# What Does This Aldo/Keto Reductase Ask of a Nanobody?

The target is an aldo/keto reductase from Methanobacteriaceae, possibly one domain of it. Enzymes of this family commonly reduce aldehydes and ketones.

Target sequence: MKKLGFGLMRLPLFDEGDYSSVNQDLVNQMVDLFMDNGFNYFDTGYVYLGGNSEKSFRKAVVERYSRDSYVIADKLPLFDFEDVGQMQVIFDKQLERCGVDYFDYYLLHNVSTMNSANFIKLIPLNLLGI

The binder is a nanobody, numbered sequentially along its chain.

Starting design: QVQLVESGGGLVQPGGSLRLSCVASGFTDGIYLTNWFRQAPGKEREFVAGVLEFEDVTYYADSVKGRFTVSRDDAKNTVYLQMNSLKPEDTGVYYCKRDGLGSLGSLWGQGTQVTVSS

A model of the two together, with the target as the first chain:
């Protein structure tokens, strides 16, 4: 049986040309319906909706539900990073923007062979909420 | 046609300043990471500083923190590297690399020479 997740890549907007125009009241209602039906898995990304996806997650879930009631998956943007410090800066900003101390899952996308040492340094990140 | 061109290199005395430019043209619209690298003769190319062209998130190698600053001018599609308090060990060919999110592709510039010598 497959688990249903709530993806925040596409959210209701008041103005389809303005990614900052997220209809937060409607997002909150969609989250409440989702949680009321016994689901708890959320997925967001750093660049989704120009950064407003992660902000909307914070408002709808983190600010309204206890931390143990939901599961959050986030992801590193798919770039050919050559310095682990850049990855760490992005990760830290995602924690702050989402308003969480950890992600339950953190997806590390394709890393070029040239970046494999940097990828190994990133593996201790809080993939399982430690 | 896609181009990435560095400029602003030169000969400067220790303690001096230079501003490098990295001008991008012909790229597909998207989200880009622009990094500066340098390579001294006989050494491997090393990361210097960079900016994610999304919320202008910057990062600097330890050897340049506090001396170098990355900035952008979106209207000119240009990334700058302001280099202050230059040292002889900053000497090298400086390259910019612009890397696109996902499958947008990437490109290296040809490089610009920076020489810090008394």
């Amino acid at each position: 049986m497959k688990k249903l997740g709530f993806g925040l890549m596409r959210l209701p907007l008041f103005d389809e040309g303005d990614y900052s125009s997220v209809n937060q009241d409607l997002v909150n209602q969609m989250v409440d319906l989702f949680m009321d039906n016994g689901f708890n898995y959320f997925d967001t990304g750093y660049v989704y909706l120009g950064g407003n996806s992660e902000k909307s997650f914070r408002k709808a879930v983190v600010e309204r539900y206890s931390r143990d009631s939901y599961v959050i998956a986030d992801k590193l943007p798919l770039f050919d990073f050559e310095d682990v410090g850049q990855m760490q800066v992005i990760f830290d900003k995602q924690l702050e923007r989402c308003g969480v101390d950890y992600f339950d899952y953190y997806l590390l996308h394709n890393v070029s062979t040239m970046n494999s040492a940097n990828f190994i340094k990133l593996i201790p990140l809080n993939l399982l909420g430690i | 046609q896609v181009q990435l061109v560095e400029s602003g290199g030169g000969l400067v005395q220790p303690g001096g300043s230079l501003r490098l430019s990295c001008v991008a043209s012909g790229f597909t619209d998207g989200i880009y990471l622009t990094n500066w690298f340098r390579q001294a003769p006989g050494k491997e190319r090393e990361f210097v500083a960079g900016v994610l062209e999304f919320e202008d998130v910057t990062y600097y190698a330890d050897s340049v923190k506090g001396r170098f600053t990355v900035s952008r001018d979106d209207a000119k599609n240009t990334v700058y590297l302001q280099m202050n308090s230059l040292k002889p060990e900053d000497t090298g060919v400086y390259y910019c690399k612009r890397d696109g999110l996902g499958s947008l592709g990437s490109l290296w510039g040809q490089g610009t020479q920076v020489t810090v010598s008394s």

The target's site combines helical residues (Gly85, Gln86, Val89, Ile90, Lys93, Arg97) with loops. The loops offer greasy surface at Val47, Pro77, Leu78, Phe79 and Phe81, and acids at Asp80, Glu82 and Asp83. In the starting model, the binder's CDR2 meets the helical residues and the Tyr46–Gly50 loop, while its CDR3 covers Pro77 to Asp80.

Structures and outcomes alike are computed: a structure prediction model's reading of the interface, not a laboratory assay, labels each design. Each one modifies the running best, and replaces it only if predicted to bind better.

## F54L with Y59L

Two CDR2 aromatics become leucine. The binder's Phe54 packs on target Tyr46, Val47 and Gly50; its Tyr59 lies against Asp83, Gly85, Gln86 and Val89. Is the F54L, Y59L variant predicted to bind the target worse?

Result: Yes, worse, by prediction; the starting design remains the running best. Neither leucine is placed reliably, so new contacts can't be read. Lost aromatic surface is a likely reason, but the pair doesn't show at which position.

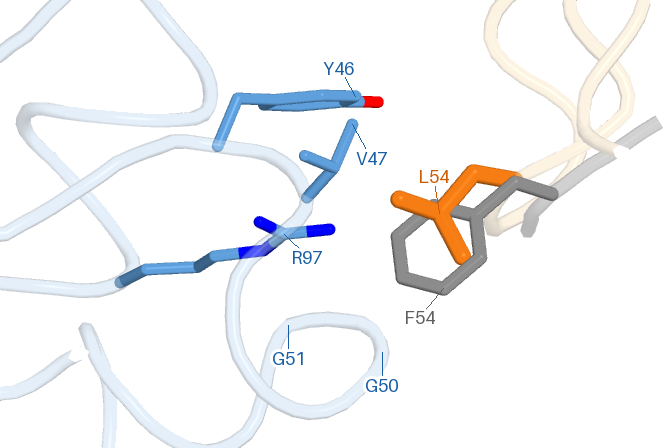
F54L, with the old side chain in gray, the new one in orange and target residues Tyr46, Val47, Gly50, Gly51 and Arg97 in blue. Each close-up shows one of several predicted models, with close polar atoms joined by dashes; some don't hold up in repeat predictions, and the text doesn't count them.

## D99S with L101P

Both replacements fall in CDR3. The binder's Asp99 side chain hydrogen-bonds to the backbone of target Asp80, and Leu101 packs on Pro77, Leu78 and Phe79. Does this variant weaken or strengthen the predicted association?

Result: It weakens it, in the model's view, and the running best stands. The new side chains have no dependable position. Proline's rigidity may disturb the loop, though the serine could equally be at fault.

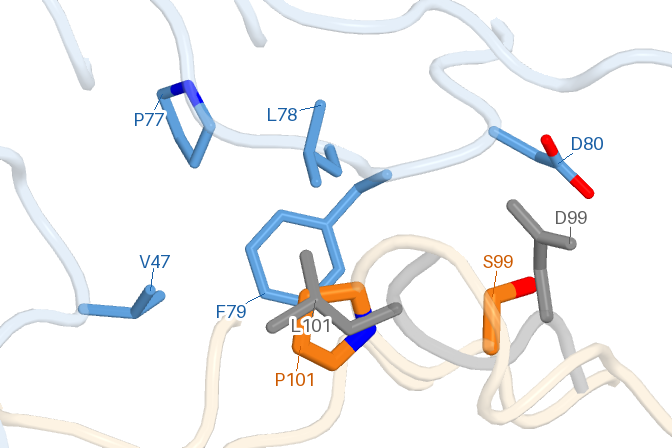
L101P and D99S, near target residues Val47, Pro77, Leu78, Phe79 and Asp80.

## G50P with G100A

Here two binder glycines go. Gly50 in CDR2 only grazes target Gln86, and Gly100 in CDR3 only grazes Leu78 and Phe79. G50P, G100A: keep or toss, on predicted binding?

Result: Toss; predicted binding is far worse, and the running best is unchanged. The model is unsure where either new residue sits. Little contact was at stake, so a likely reason is lost backbone freedom, especially with proline.

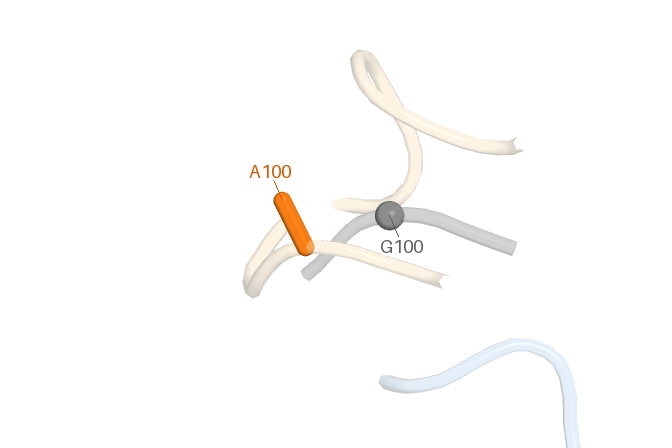
G100A, with no target residue close enough to be drawn.

## V51Y with F54R

Val51, in CDR2, just brushes target Gln86; Phe54 packs on Tyr46, Val47 and Gly50. Would the V51Y, F54R variant be predicted to bind better or worse than the running best?

Result: Far worse than the reference, by prediction, so nothing carries forward. The new contacts are unresolved. Arginine probably suits this spot poorly, since it brings a charge to where a greasy ring met Val47, but the bulkier residue 51 may also contribute.

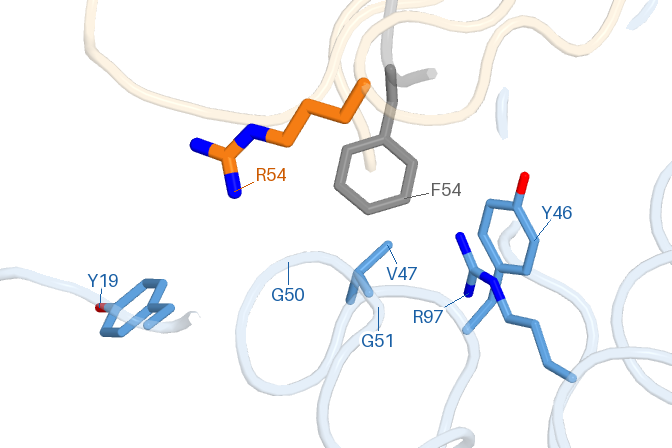
F54R, near target residues Tyr19, Tyr46, Val47, Gly50, Gly51 and Arg97.

## Y32D with D99E

The binder's Tyr32, in CDR1, lightly touches target Phe79, and Asp99 hydrogen-bonds to the backbone of Asp80. Is the Y32D, D99E variant going to bind worse in the prediction?

Result: Yes, far worse as modelled; the running best stays. No clear pose emerges for the new pair. Glutamate keeps the charge of Asp99, so the likelier burden is the added acid at 32, close to a target loop already rich in acids.

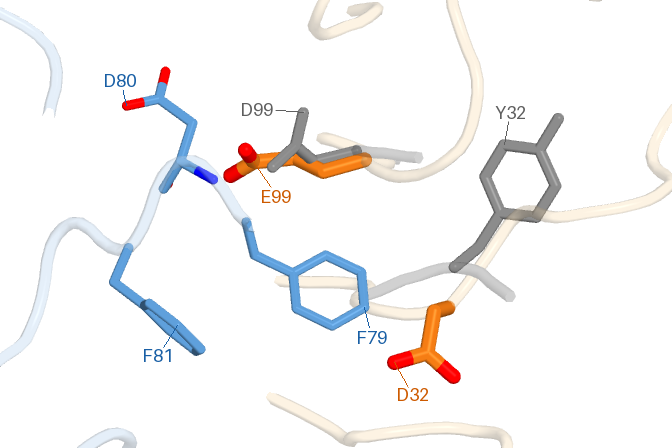
D99E and Y32D, laid onto the earlier design's pose, near target residues Phe79, Asp80 and Phe81.

## F54I with L101I

Both positions become isoleucine. Phe54 covers target Tyr46, Val47 and Gly50; Leu101 covers Pro77, Leu78 and Phe79. Does the change weaken or strengthen predicted binding?

Result: It weakens it greatly, according to the model, and both replacements are dropped. Their contacts can't be trusted. Isoleucine is still greasy, so side-chain shape probably matters as well as hydrophobicity.

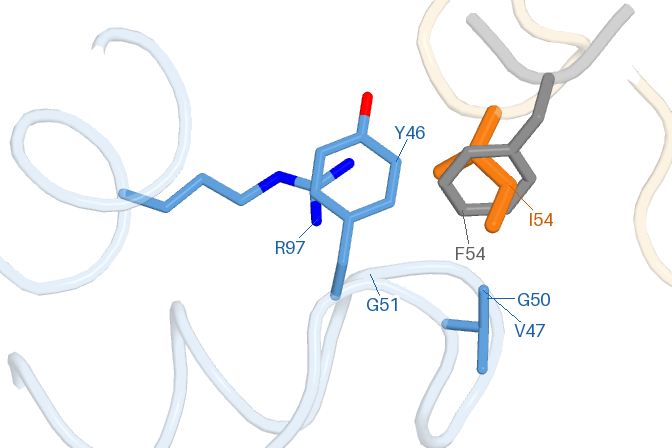
F54I, near target residues Tyr46, Val47, Gly50, Gly51 and Arg97.

## V57I with L101S

In CDR2, the binder's Val57 packs on target Lys93. In CDR3, Leu101 rests on Pro77, Leu78 and Phe79. V57I, L101S: keep or toss, as predicted?

Result: Toss; predicted binding worsens, and the running best holds. Neither replacement settles into a readable position. Serine is small and polar, so it likely covers the greasy patch less well.

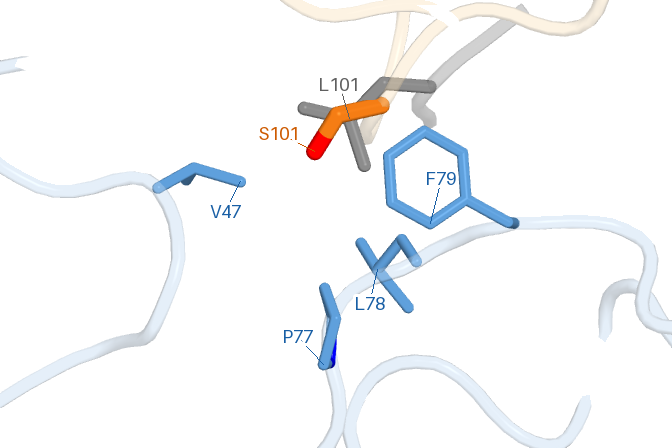
L101S, near target residues Val47, Pro77, Leu78 and Phe79.

## G50R with E55L

Gly50 grazes target Gln86, while Glu55, also in CDR2, forms a salt bridge with Arg97. Would this variant be predicted to bind better or worse than the running best?

Result: Far worse, by prediction; the running best is kept. The new side chains lack a reliable placement. Leucine has no charge to pair with Arg97, a likely loss, though the large arginine at 50 clouds the reading.

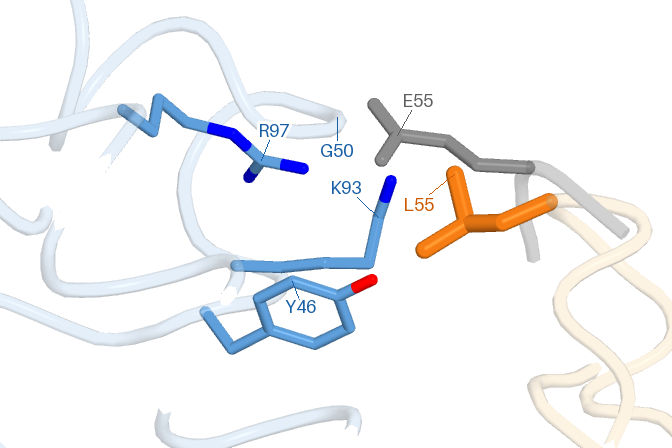
E55L, laid onto the earlier design's pose, near target residues Tyr46, Gly50, Lys93 and Arg97.

## E55W with T58V

The same binder glutamate, partner of target Arg97, now becomes tryptophan. Nearby Thr58 only skims Val89. Is the E55W, T58V variant expected to bind worse?

Result: Yes, far worse in the prediction, leaving the running best in place. No firm contacts can be read. Tryptophan, like leucine, can't replace the salt bridge, which is the probable reason.

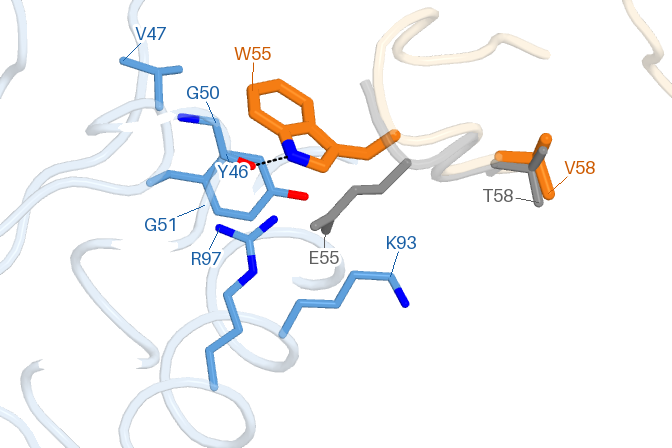
E55W and T58V, near target residues Tyr46, Val47, Gly50, Gly51, Lys93 and Arg97.

## Y32F with L101D

Tyr32 loses only its hydroxyl; it lightly touches target Phe79. Leu101, packed on Pro77, Leu78 and Phe79, becomes an acid. Does the pair weaken or strengthen the modelled association?

Result: It weakens it by a large margin, as predicted, and goes no further. The pose is again uncertain. A negative charge fits poorly on a greasy patch beside Asp80, which likely explains much of the loss.

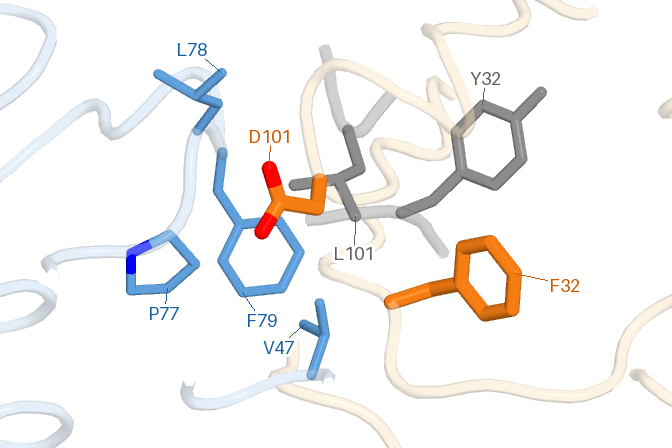
L101D and Y32F, near target residues Val47, Pro77, Leu78 and Phe79.

## L33V with L52K

The binder's Leu33, in CDR1, packs on target Phe79, Phe81 and Gln86. Leu52, in CDR2, packs on Tyr46 and Phe79. L33V, L52K: keep or toss, going by predicted binding?

Result: Toss; binding is predicted to be far worse, and the running best remains. The new contacts stay undefined. Lysine probably gives up greasy packing at 52, while the smaller valine may add to the loss.

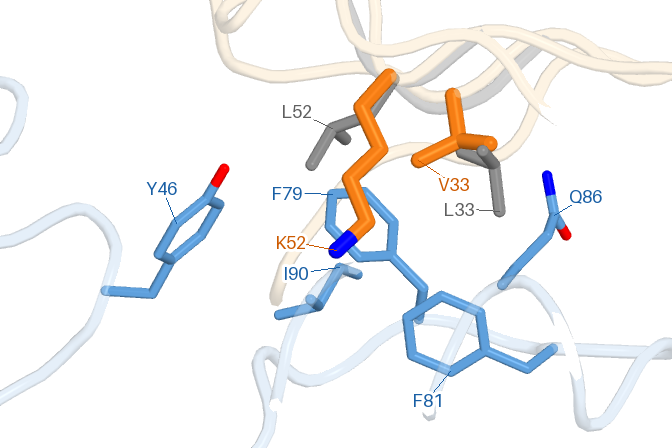
L33V and L52K, laid onto the earlier design's pose, near target residues Tyr46, Phe79, Phe81, Gln86 and Ile90.

## I31Y with V57L

The binder's Ile31, in CDR1, packs on target Val47; Val57, in CDR2, packs on Lys93. Would the I31Y, V57L variant be predicted to bind better or worse than the reference?

Result: Better, by prediction; both replacements carry forward in a new running best. Tyr31 still meets Val47, while Leu57 reaches Val89 and Ile90 as well as Lys93. That wider greasy contact is a plausible reason, though the pair isn't separated. Asp99 loses its hydrogen bond and sits near the like-charged Asp80.

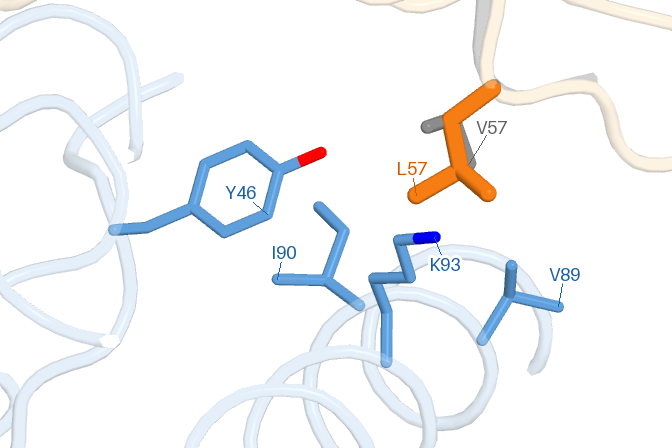
V57L, near target residues Tyr46, Val89, Ile90 and Lys93.

## G50S with L101Y

Gly50 still only grazes target Gln86. Leu101 now packs on Val47 as well as Pro77, Leu78 and Phe79. Is the G50S, L101Y variant predicted to bind worse?

Result: No, better, in the model's estimate, and it becomes the running best. Ser50 hydrogen-bonds to Gln86, and Tyr101 keeps all four of Leu101's contacts. Phe54 gains Gly51, while Leu33 loses Gln86. The added polar contact may help, but the tyrosine shares any credit.

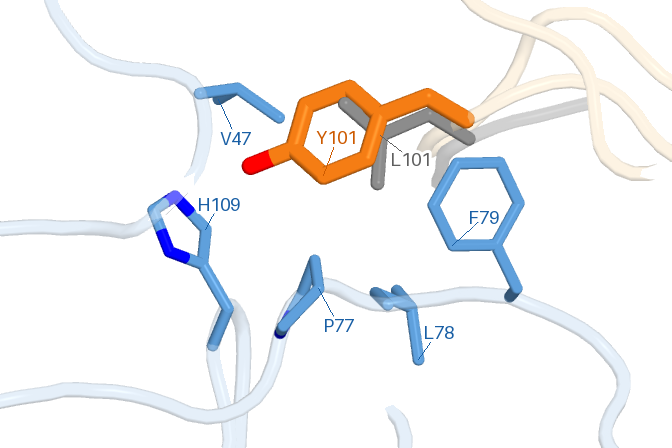
L101Y, near target residues Val47, Pro77, Leu78, Phe79 and His109.

## D99K with G100F

The binder's Asp99 packs on target Asp80 despite their like charges, and Gly100 barely reaches Leu78 and Phe79. Does D99K, G100F weaken or strengthen predicted binding?

Result: It weakens it, by prediction; the running best stays. Yet Lys99 forms salt bridges with Asp80 and Glu82, and Phe100 touches no more than glycine did. The contacts don't fully explain the decline, although Lys97 loses its salt bridge with Asp80, perhaps through competition between the lysines.

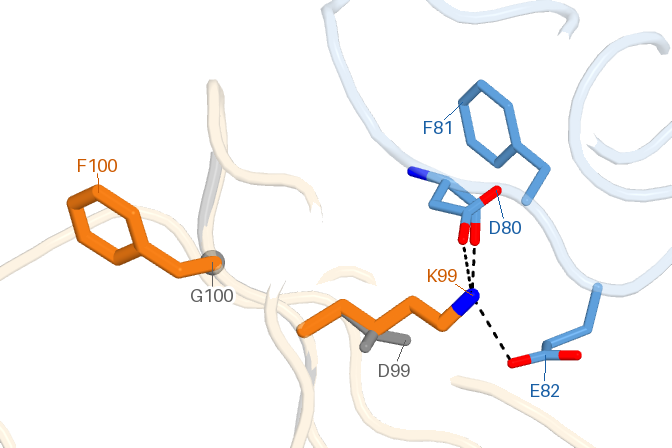
D99K and G100F, near target residues Asp80, Phe81 and Glu82.

## Y32V with L52W

Tyr32 lightly touches target Phe79; Leu52 packs on Tyr46, Phe79 and Ile90. Y32V, L52W: keep or toss, by predicted binding?

Result: Toss; predicted binding is far worse, with no change to the running best. Val32 packs on Phe79, and Trp52 adds Pro77 and Phe81 to its predecessor's contacts. Elsewhere, Tyr31 loses Val47, Leu33 loses Phe81 and Phe54 loses Gly51. Tryptophan's bulk may disturb these neighbours.

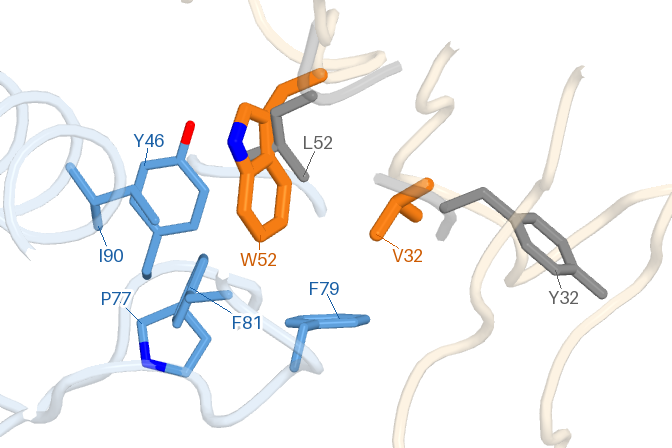
L52W and Y32V, near target residues Tyr46, Pro77, Phe79, Phe81 and Ile90.

## F54Y with Y101I

The binder's Phe54 packs on target Tyr46, Val47, Gly50 and Gly51; Tyr101 packs on Val47, Pro77, Leu78 and Phe79. Would this variant be predicted to bind better or worse than the running best?

Result: Worse, as computed, so the running best keeps both aromatics. Tyr54 holds no steady target contact, and Ile101 retains only Pro77 and Phe79. This lost packing likely outweighs new contacts from Phe47 to Glu82 and Leu57 to Lys93.

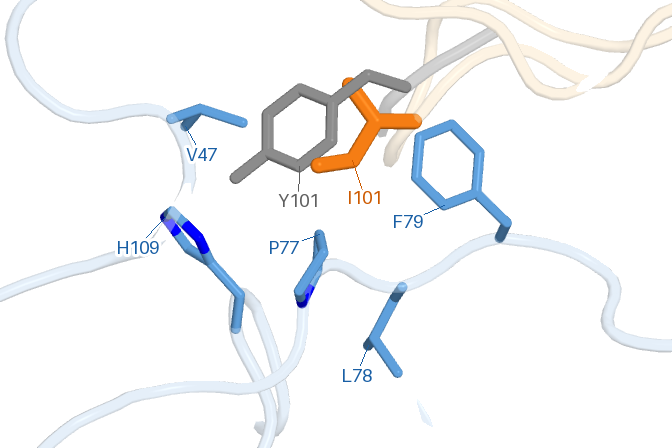
Y101I, near target residues Val47, Pro77, Leu78, Phe79 and His109.

## F54L with E55D

Phe54 has the same four target contacts, and neighbouring Glu55 pairs with Arg97. Is the F54L, E55D variant predicted to bind worse?

Result: No, better, by prediction; it becomes the running best. Leu54 keeps Tyr46, Val47 and Gly50 but drops Gly51. Asp55 keeps the salt bridge with Arg97, hydrogen-bonds to Tyr46 and packs on Tyr46 and Lys93. Those added contacts are a plausible reason, though neither replacement is tested alone.

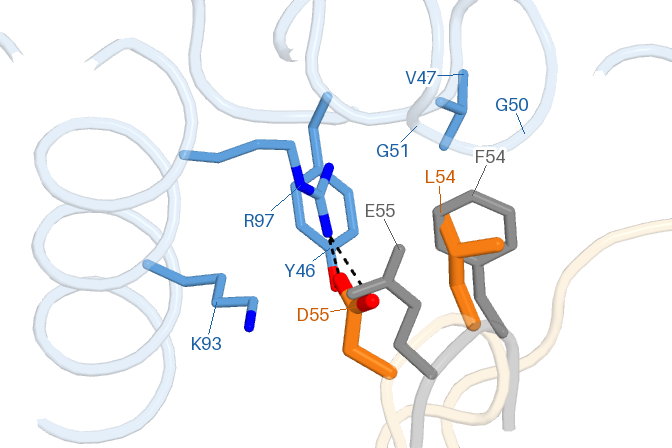
F54L and E55D, near target residues Tyr46, Val47, Gly50, Gly51, Lys93 and Arg97.

## The final design

That last variant is the overall best, predicted to bind far better than the start. It carries I31Y, G50S, F54L, E55D, V57L and L101Y.

Final design: QVQLVESGGGLVQPGGSLRLSCVASGFTDGYYLTNWFRQAPGKEREFVASVLELDDLTYYADSVKGRFTVSRDDAKNTVYLQMNSLKPEDTGVYYCKRDGYGSLGSLWGQGTQVTVSS

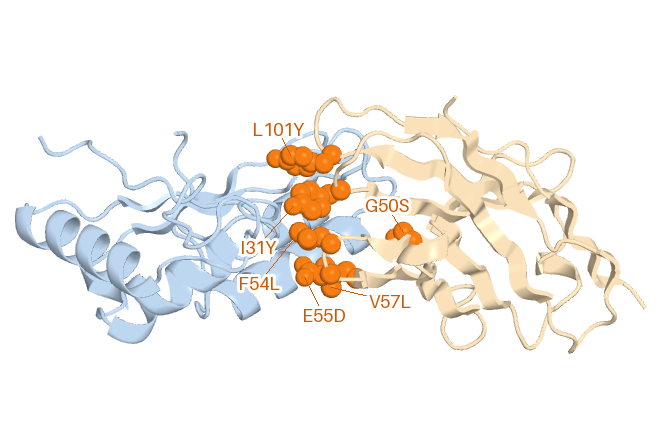
The whole final complex, with the target in pale blue, the binder in pale orange and the side chains that differ from the start as orange spheres.

## What this target wants from a binder

The predictions favor an acid at binder position 55, facing target Arg97: aspartate and glutamate both appear in running bests, while leucine and tryptophan come with large losses. At 101, they favor a broad side chain over Val47, Pro77, Leu78 and Phe79. Tyrosine sits in the best design; proline, serine, aspartate and isoleucine all appear in weaker ones.

Position 57 favors leucine against Val89, Ile90 and Lys93, and position 50 a small serine beside Gln86, rather than proline or arginine. Position 54 wants greasy packing on Tyr46 and Val47, but its neighbours matter: leucine appears in both a weaker pair and the best design. Leucine at 52 is best left alone, as lysine and tryptophan both accompany large losses.

Tyr32 and Asp99 also look worth keeping, since every replacement tried there coincides with a decline. Lys97 remains useful opposite Asp80 and Glu82. Because all these replacements came in pairs, each single-position lesson is a lead to test, not a settled rule.